# Mutating a minibinder against Alteromonas AhpD

The target is the alkyl hydroperoxide reductase AhpD from Alteromonas, or possibly one domain of it. The site is a largely helical surface that mixes aromatic and other nonpolar side chains with polar and charged ones.

Target sequence: MTNALTPNYLYQHYPNIPTSLTSLVSEHTSDALPSKLIHLVRLLASQINNCEFCQNMHIQEALKDGDTLQRIDALPTWKSCLLFTEQEKQALLWTKTLTLLHENNNIADEYKDTLEAFGEQRFMALTTVILQINSWNRIAKGLGF

Starting binder, a helical minibinder of 69 residues: NNFYSNFSELAFAVVALIEDVDSLDELKEAFEEVGFDFTKEEVNEVLYLLDEIGGFSDEIMEKIRSVKV

Modelled complex:
């Protein structure tokens, strides 16, 4: 038997956690990146972390924002897929790297390449989105939601 | 459209708060009490999308359907 915290209990007793995570990606931050790219980043991180609730939400976000089922279905194999631009692939690589931090020995090269592809402002916006979604994945998956 | 950039955050908050309310007005008030500043229209749109997605407990799904306008 598990006495896990409920989502209701989290919001009632620890509201600073969800409100701070929501505010972590400000409107200014999200406006620095194409919205379709943000959806792909959030979806890929959620796939890597096996957060089914998060995956479903971000699929709906992407479709409502005009992405295609073909691109969404191809996302797990993004690296070899011609449906994604080189800039999109660079963001997805950075997403994988920061999500699976323990598995990569070439972070410095990927840092450099991603920073060059996006510039400082967009690179930091991308990094912030990755941090936020990984934290939501940990809450949703880790607390059993 | 910034709404779709924040959908997952809204969805978490709706699922968390809906069990204790009986109307969209009450749900909006619950959002305000915990510090969220989403419009009733944004919250209602999330309710429609959650109904479409499904996959929650029967109790939560019944609440979603009864609260959405």

Everything said here about structure and binding comes from computed predictions, with nothing measured. Each mutant was built on the best design so far, called the reference, and compared with it.

## S8Q

S8Q was predicted to leave binding about the same. In the binder's first helix, Ser8 lay against the target's Met57. Glutamine reached the target's Cys54, His58 and Trp136 instead, hydrogen bonding to His58 and keeping a backbone hydrogen bond with Glu61. The longer reach brought no net benefit, so serine stayed.

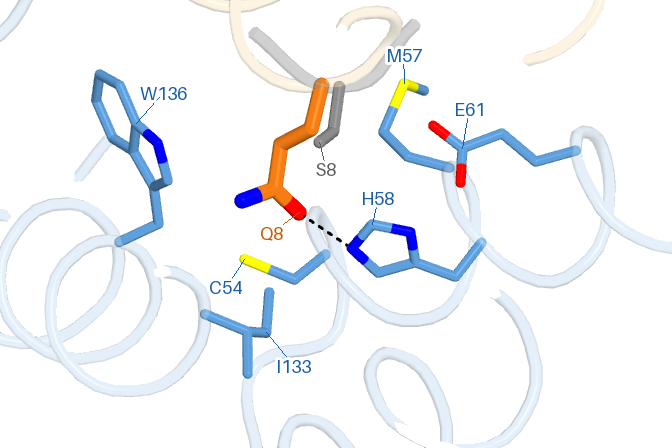
S8Q, with the old side chain in gray, the new one in orange, and target residues including Met57, His58 and Glu61 in blue. These views use one predicted model apiece and draw its polar contacts as dashes; the text follows the consensus of the predictions, so the two can differ.

## A16I

A16I was predicted to weaken binding and was dropped. Ala16, further along the first helix, nestled against the target's Pro7 and Tyr11 and made a backbone hydrogen bond with Asn8. The mutant could not be placed reliably, but a branched side chain may be too bulky for so close an approach.

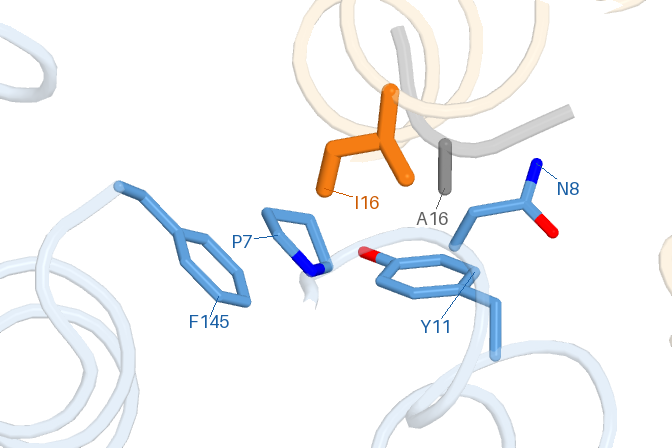
A16I beside the target's Pro7, Asn8, Tyr11 and Phe145.

## F7H and F38V

Predicted binding hardly changed with F7H and F38V, and neither was kept. Histidine lost Phe7's packing against the target's Met57 and Glu61 but retained the backbone hydrogen bond. Valine gave up the loop residue Phe38's faint contact with target Thr22. New contacts from the binder's third helix may have compensated.

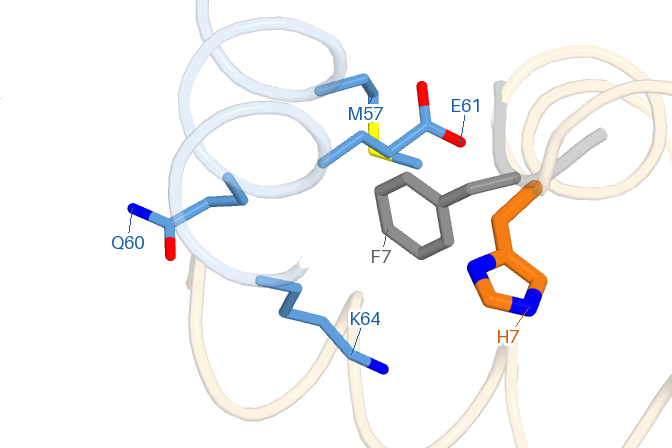
F7H with the target's Met57, Gln60, Glu61 and Lys64.

## F12M

F12M was predicted to strengthen binding and became the reference. In the first helix, Phe12 sat among the target's aromatic Tyr11, Phe53, Trp136 and Phe145. Methionine lost Tyr11 but kept the others. A flexible nonpolar chain probably fits between these rings more comfortably than another rigid ring does.

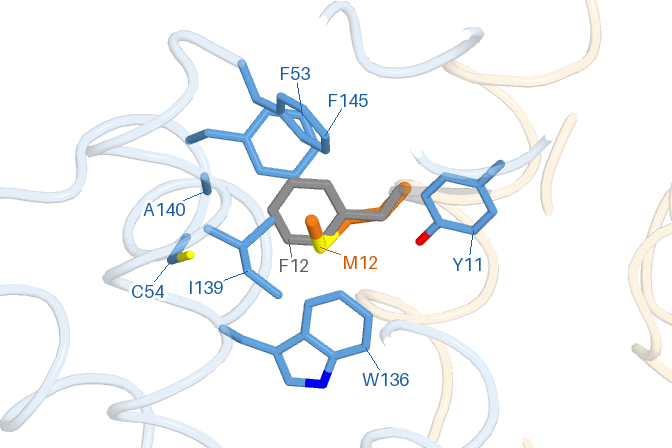
F12M among target residues including Tyr11, Phe53, Trp136 and Phe145.

## D20A, E52Q and F56Q

Together, D20A, E52Q and F56Q were predicted to weaken binding greatly, and they were discarded. In the reference, the binder's Asp20 hydrogen bonded to target Asn8, its Glu52 formed a salt bridge with Lys64, and its Phe56 rested on Phe53. The mutations removed the chemistry behind each interaction, but with no dependable pose, the most costly loss could not be identified.

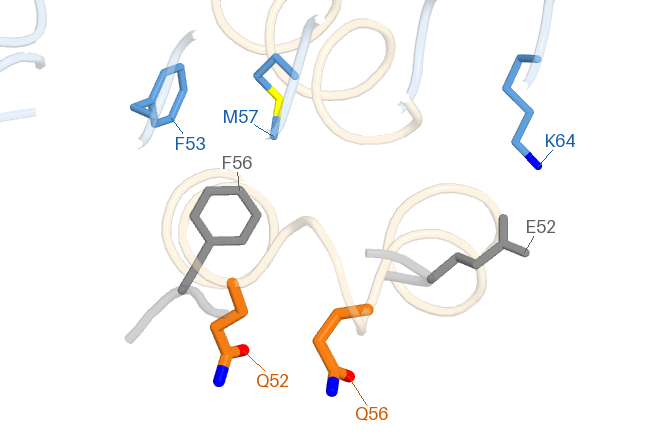
F56Q and E52Q laid onto the earlier design's pose, near the target's Phe53, Met57 and Lys64.

## E9L and F36T

E9L with F36T was also predicted to weaken binding sharply, and the reference stood. The binder's Glu9 had touched the target's Thr22 and Trp136 and hydrogen bonded to Gln132. Its loop residue Phe36 had covered the target's Tyr11, Pro18, Thr19 and Thr22. No trustworthy pose emerged. Threonine is probably too small to replace that ring, though the effects were not separated.

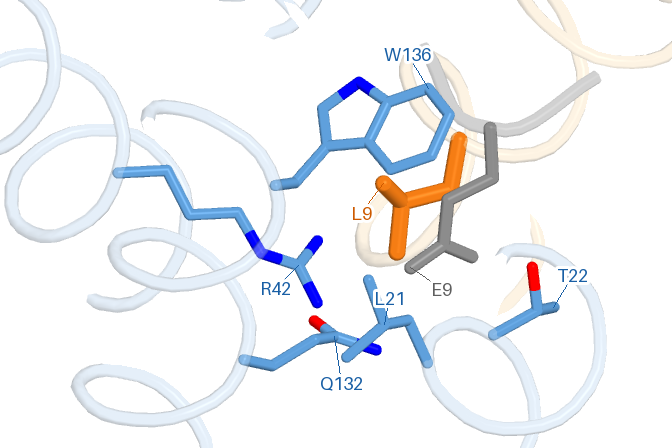
E9L near the target's Thr22, Arg42, Gln132 and Trp136.

## S5I and A30L

The pair S5I and A30L was predicted to strengthen binding and was carried forward. Near the start of the first helix, Ser5 had offered only a backbone hydrogen bond with target Arg42. Isoleucine kept it and added packing against the target's Ser30 and Ile38. In the second helix, Leu30 grazed target Gln12, which the binder's Leu17 now also contacted. Added nonpolar contact plausibly helped, but either mutation could be responsible.

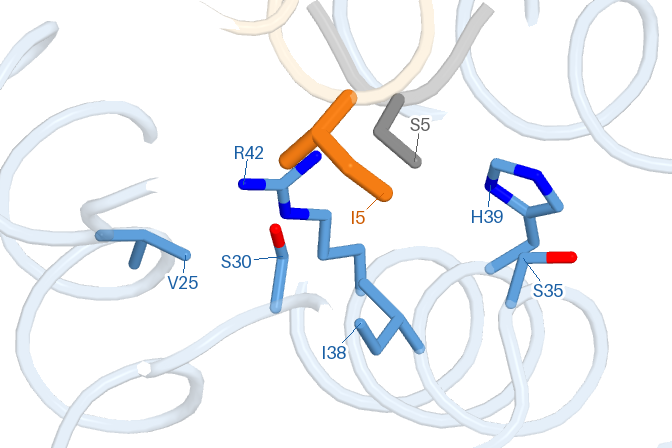
S5I with target residues including Ser30, Ile38 and Arg42.

## V34L

Binding was predicted to strengthen with V34L, which joined the reference. From the second helix, Val34 had only skimmed the target's Tyr11, Pro15 and Thr19. Leucine settled against Pro15, suggesting that its extra length closed a gap to the nonpolar proline ring. The gain came even though the binder's Phe36 lost touch with target Thr22.

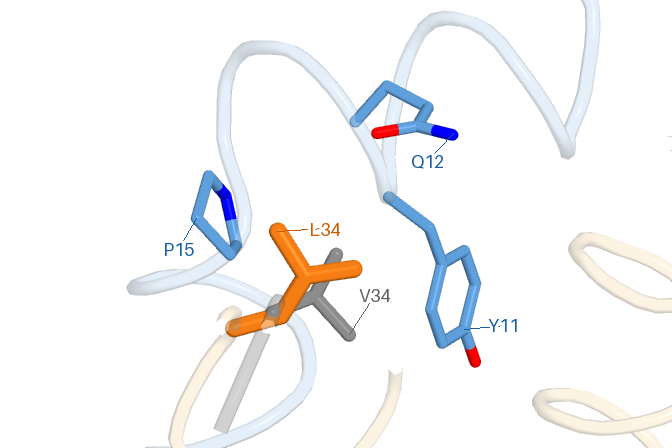
V34L facing the target's Tyr11, Gln12 and Pro15.

## E9D and I53M

E9D with I53M made no real difference to predicted binding and was set aside. The binder's Glu9 had formed a salt bridge with target Arg42 while lying near the like-charged Glu61. The shorter aspartate lost both interactions and hydrogen bonded to the target's Gln132 and Trp136, perhaps an even trade. In the third helix, Met53 touched target Gln60 just as isoleucine had.

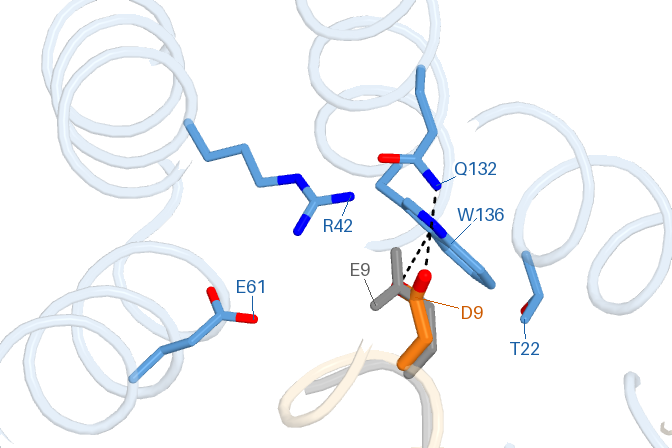
E9D with the target's Thr22, Arg42, Glu61, Gln132 and Trp136.

## Y4A, E9D and V43I

Y4A, E9D and V43I were predicted to leave binding essentially level, so none was adopted. Alanine lost the binder Tyr4's packing against the target's Lys64 and Asp65, while the neighboring Phe3 picked up Lys64. Asp9 behaved as before, and binder position 43 stayed off the interface. The salt bridge from binder Glu52 also disappeared, so neither it nor the tyrosine seemed indispensable.

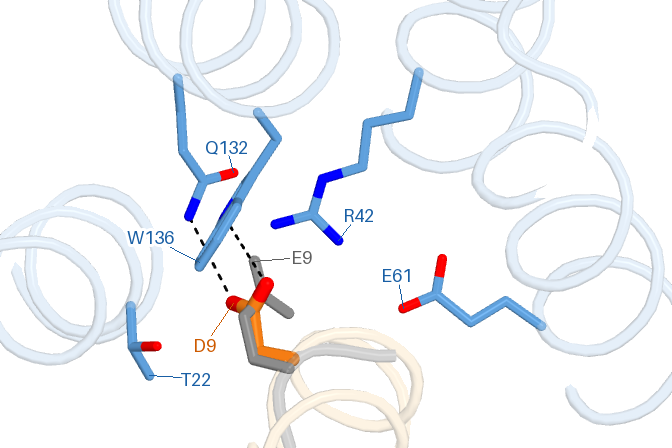
E9D in this mutant, near the target's Thr22, Arg42, Gln132 and Trp136.

## A16Y

A16Y was predicted to weaken binding severely and was rejected. Tyrosine kept alanine's contacts with the target's Pro7, Asn8 and Tyr11 and even reached Phe145. The contacts alone did not explain the loss, although crowding would agree with the isoleucine result.

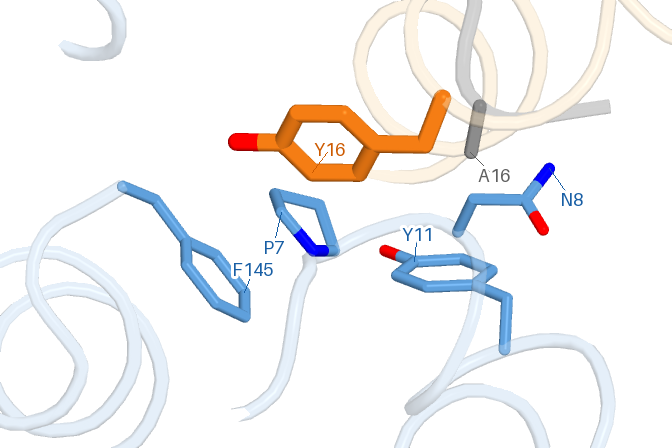
A16Y against the target's Pro7, Asn8, Tyr11 and Phe145.

## A16V

A16V was predicted to weaken binding too, and alanine remained. Valine preserved the old contacts and added packing against target Asn8, while the binder's distant Glu52 lost its salt bridge. Even a modest increase in size seemed unwelcome here, and valine's poorer fit to helical geometry may have added to the cost.

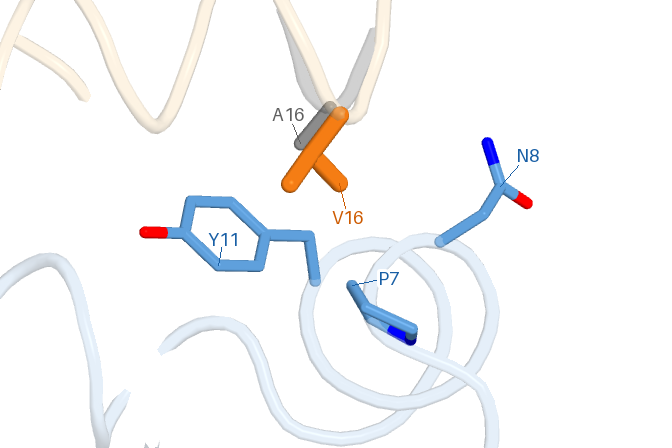
A16V next to the target's Pro7, Asn8 and Tyr11.

## M12Y and A16F

Combining M12Y and A16F was predicted to weaken binding drastically, and both were dropped. The binder's Met12 had lain against the target's Phe53 and Trp136, and its Ala16 against Pro7 and Tyr11. The mutant's placement was too uncertain to read. Both mutations put rings where slimmer residues had done better, so crowding was plausible at either site.

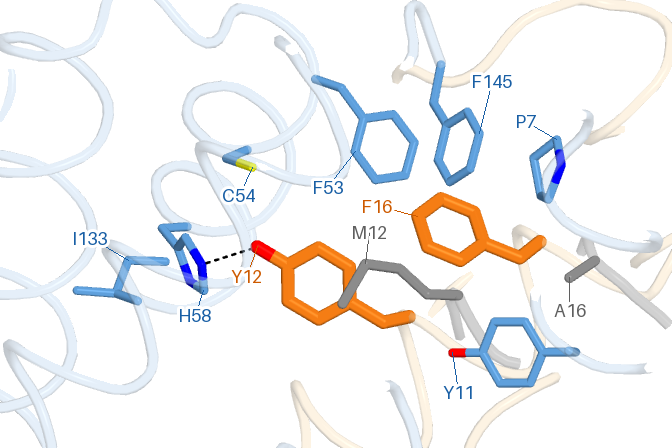
M12Y and A16F among target residues including Pro7, Tyr11, Phe53 and Phe145.

## E9D and V46S

E9D paired with V46S was predicted to strengthen binding, giving a new reference. Asp9 again gave up both the salt bridge with target Arg42 and the proximity to Glu61, touching Thr22 and hydrogen bonding to Trp136. Position 46, in the binder's third helix, had no lasting target contact either way, but Ile53 in that helix regained target Met57. Since the earlier E9D mutants were neutral, V46S may have helped indirectly, though it was never tried alone.

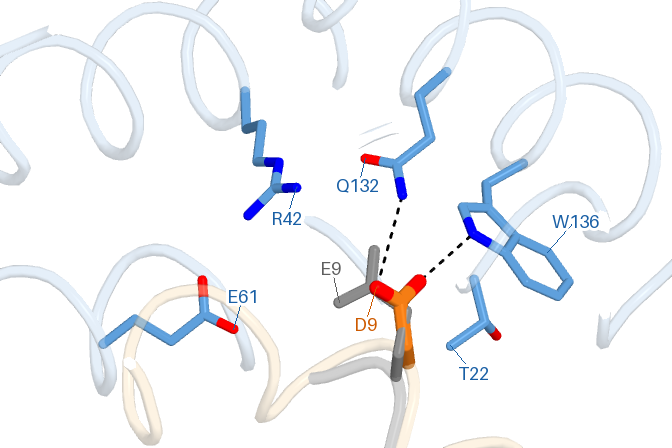
E9D beside the target's Thr22, Arg42, Glu61 and Trp136.

## S8H and D9L

With S8H and D9L, predicted binding stayed about where it was, as did the reference. His8 kept serine's interactions and added the target's Arg42 and His58. Leu9 stayed on target Thr22 and exchanged the hydrogen bond to Trp136 for nonpolar contact. Leucine was therefore tolerable here, which pointed toward F36T as the likelier problem in the earlier E9L mutant.

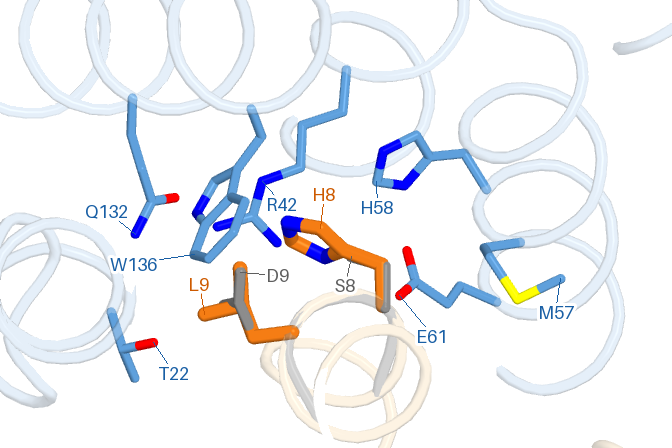
S8H and D9L with target residues including Thr22, Arg42, His58 and Trp136.

## I5F

I5F was predicted to weaken binding, so isoleucine was retained. The binder's Ile5 had fitted against the target's Ser30, Ser35 and Ile38. Phenylalanine kept Ser30 and the backbone hydrogen bond with Arg42, but swapped Ser35 and Ile38 for Ser26 and Glu27. Trading a nonpolar partner for polar surroundings probably suited the ring poorly.

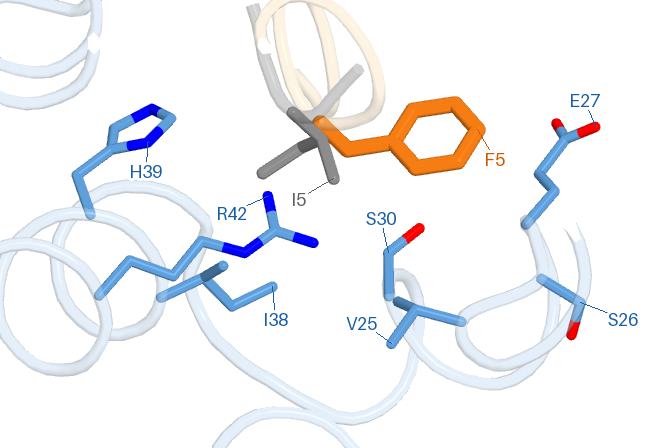
I5F near target residues including Ser26, Glu27, Ser30 and Ile38.

## L10I, F31M and I53M

The combination of L10I, F31M and I53M was predicted to strengthen binding and became the reference. Binder positions 10 and 31 made no persistent target contact before or after. Met53 kept the target's Met57 and Gln60 and added Asn56, while binder Leu50 regained Met57. The third helix may have seated better, but I53M had brought no gain alongside E9D, so changes within the binder could matter as much.

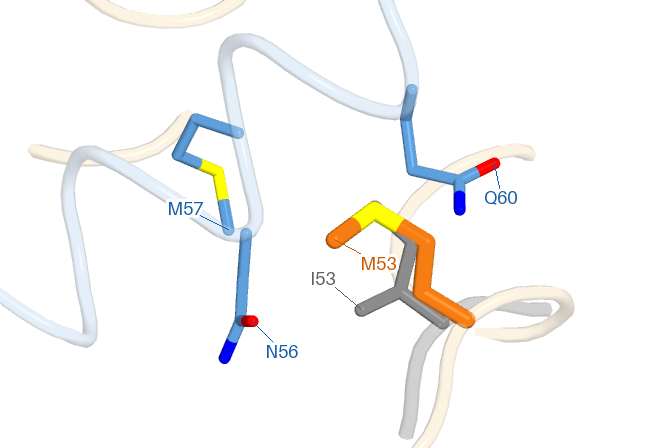
I53M along the target's Asn56, Met57 and Gln60.

## D9L and F36L

D9L with F36L was predicted to weaken binding and was not kept. Leu9 again replaced the hydrogen bond to target Trp136 with packing. Leu36 kept the target's Tyr11 and Thr19 and gained Thr22, but lost Pro18. Because D9L had been tolerated with S8H, removing the Phe36 ring was the likelier cause.

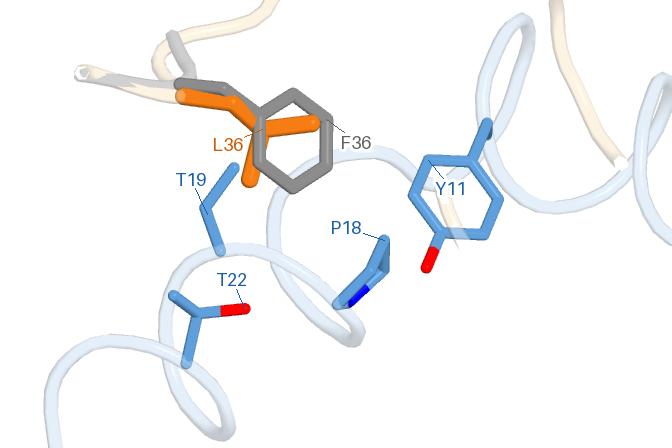
F36L over the target's Tyr11, Pro18, Thr19 and Thr22.

## F7L, E19P and M53F

A large weakening of binding was predicted for F7L, E19P and M53F, which were discarded. Leu7 lost target Met57, and the binder's new Phe53 kept only target Gln60. Pro19 lost glutamate's hydrogen bond and packing with target Asn8, and proline may also have distorted the first helix. Binder Leu50 left Met57 as well. The blame could not be divided among the mutations.

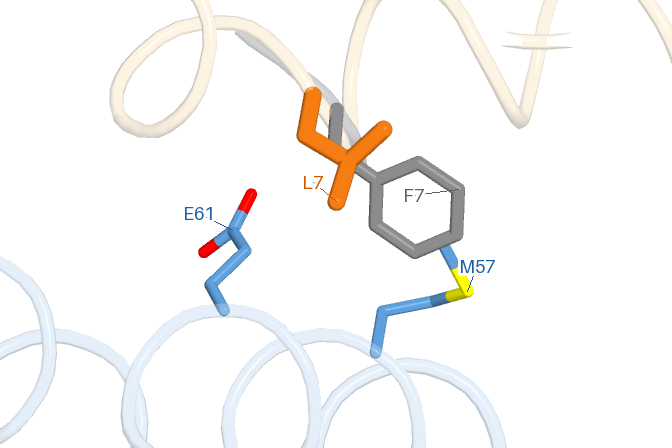
F7L beside the target's Met57 and Glu61.

## The resulting design

The best design carried S5I, E9D, L10I, F12M, A30L, F31M, V34L, V46S and I53M. It was predicted to bind far more strongly than the starting design, and its interface was modelled with confidence.

Final sequence: NNFYINFSDIAMAVVALIEDVDSLDELKELMEELGFDFTKEEVNESLYLLDEMGGFSDEIMEKIRSVKV

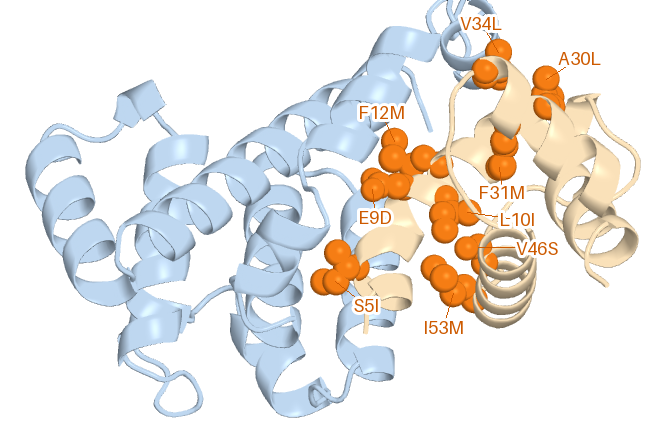
The whole final complex, with the target in pale blue, the binder in pale orange and side chains that differ from the start as orange spheres.

## What this target wants from a binder

The predictions favor a first helix with carefully sized side chains: flexible methionine at binder position 12 among the target's Phe53, Trp136 and Phe145, and small alanine at 16 against Pro7 and Tyr11. At binder position 5, they prefer isoleucine, which reaches target Ile38, over phenylalanine. Positions 8 and 9 appear more forgiving, with serine and aspartate supplying hydrogen bonds to the target's Glu61 and Trp136.

Around that helix, they favor leucine at binder position 34 against target Pro15, and probably an aromatic ring at 36 over Tyr11 and Pro18. The best design also covered target Met57 with Phe7, Leu50 and Met53, hydrogen bonded to target Asn8 through Glu19 and Asp20, and set Phe56 against target Phe53. These were changed only in combinations, if at all, so their individual worth is less certain.

The predictions argue most clearly against enlarging Ala16. They also caution against a ring at 12, shrinking Phe36, proline in the first helix, and stripping several peripheral interactions at once.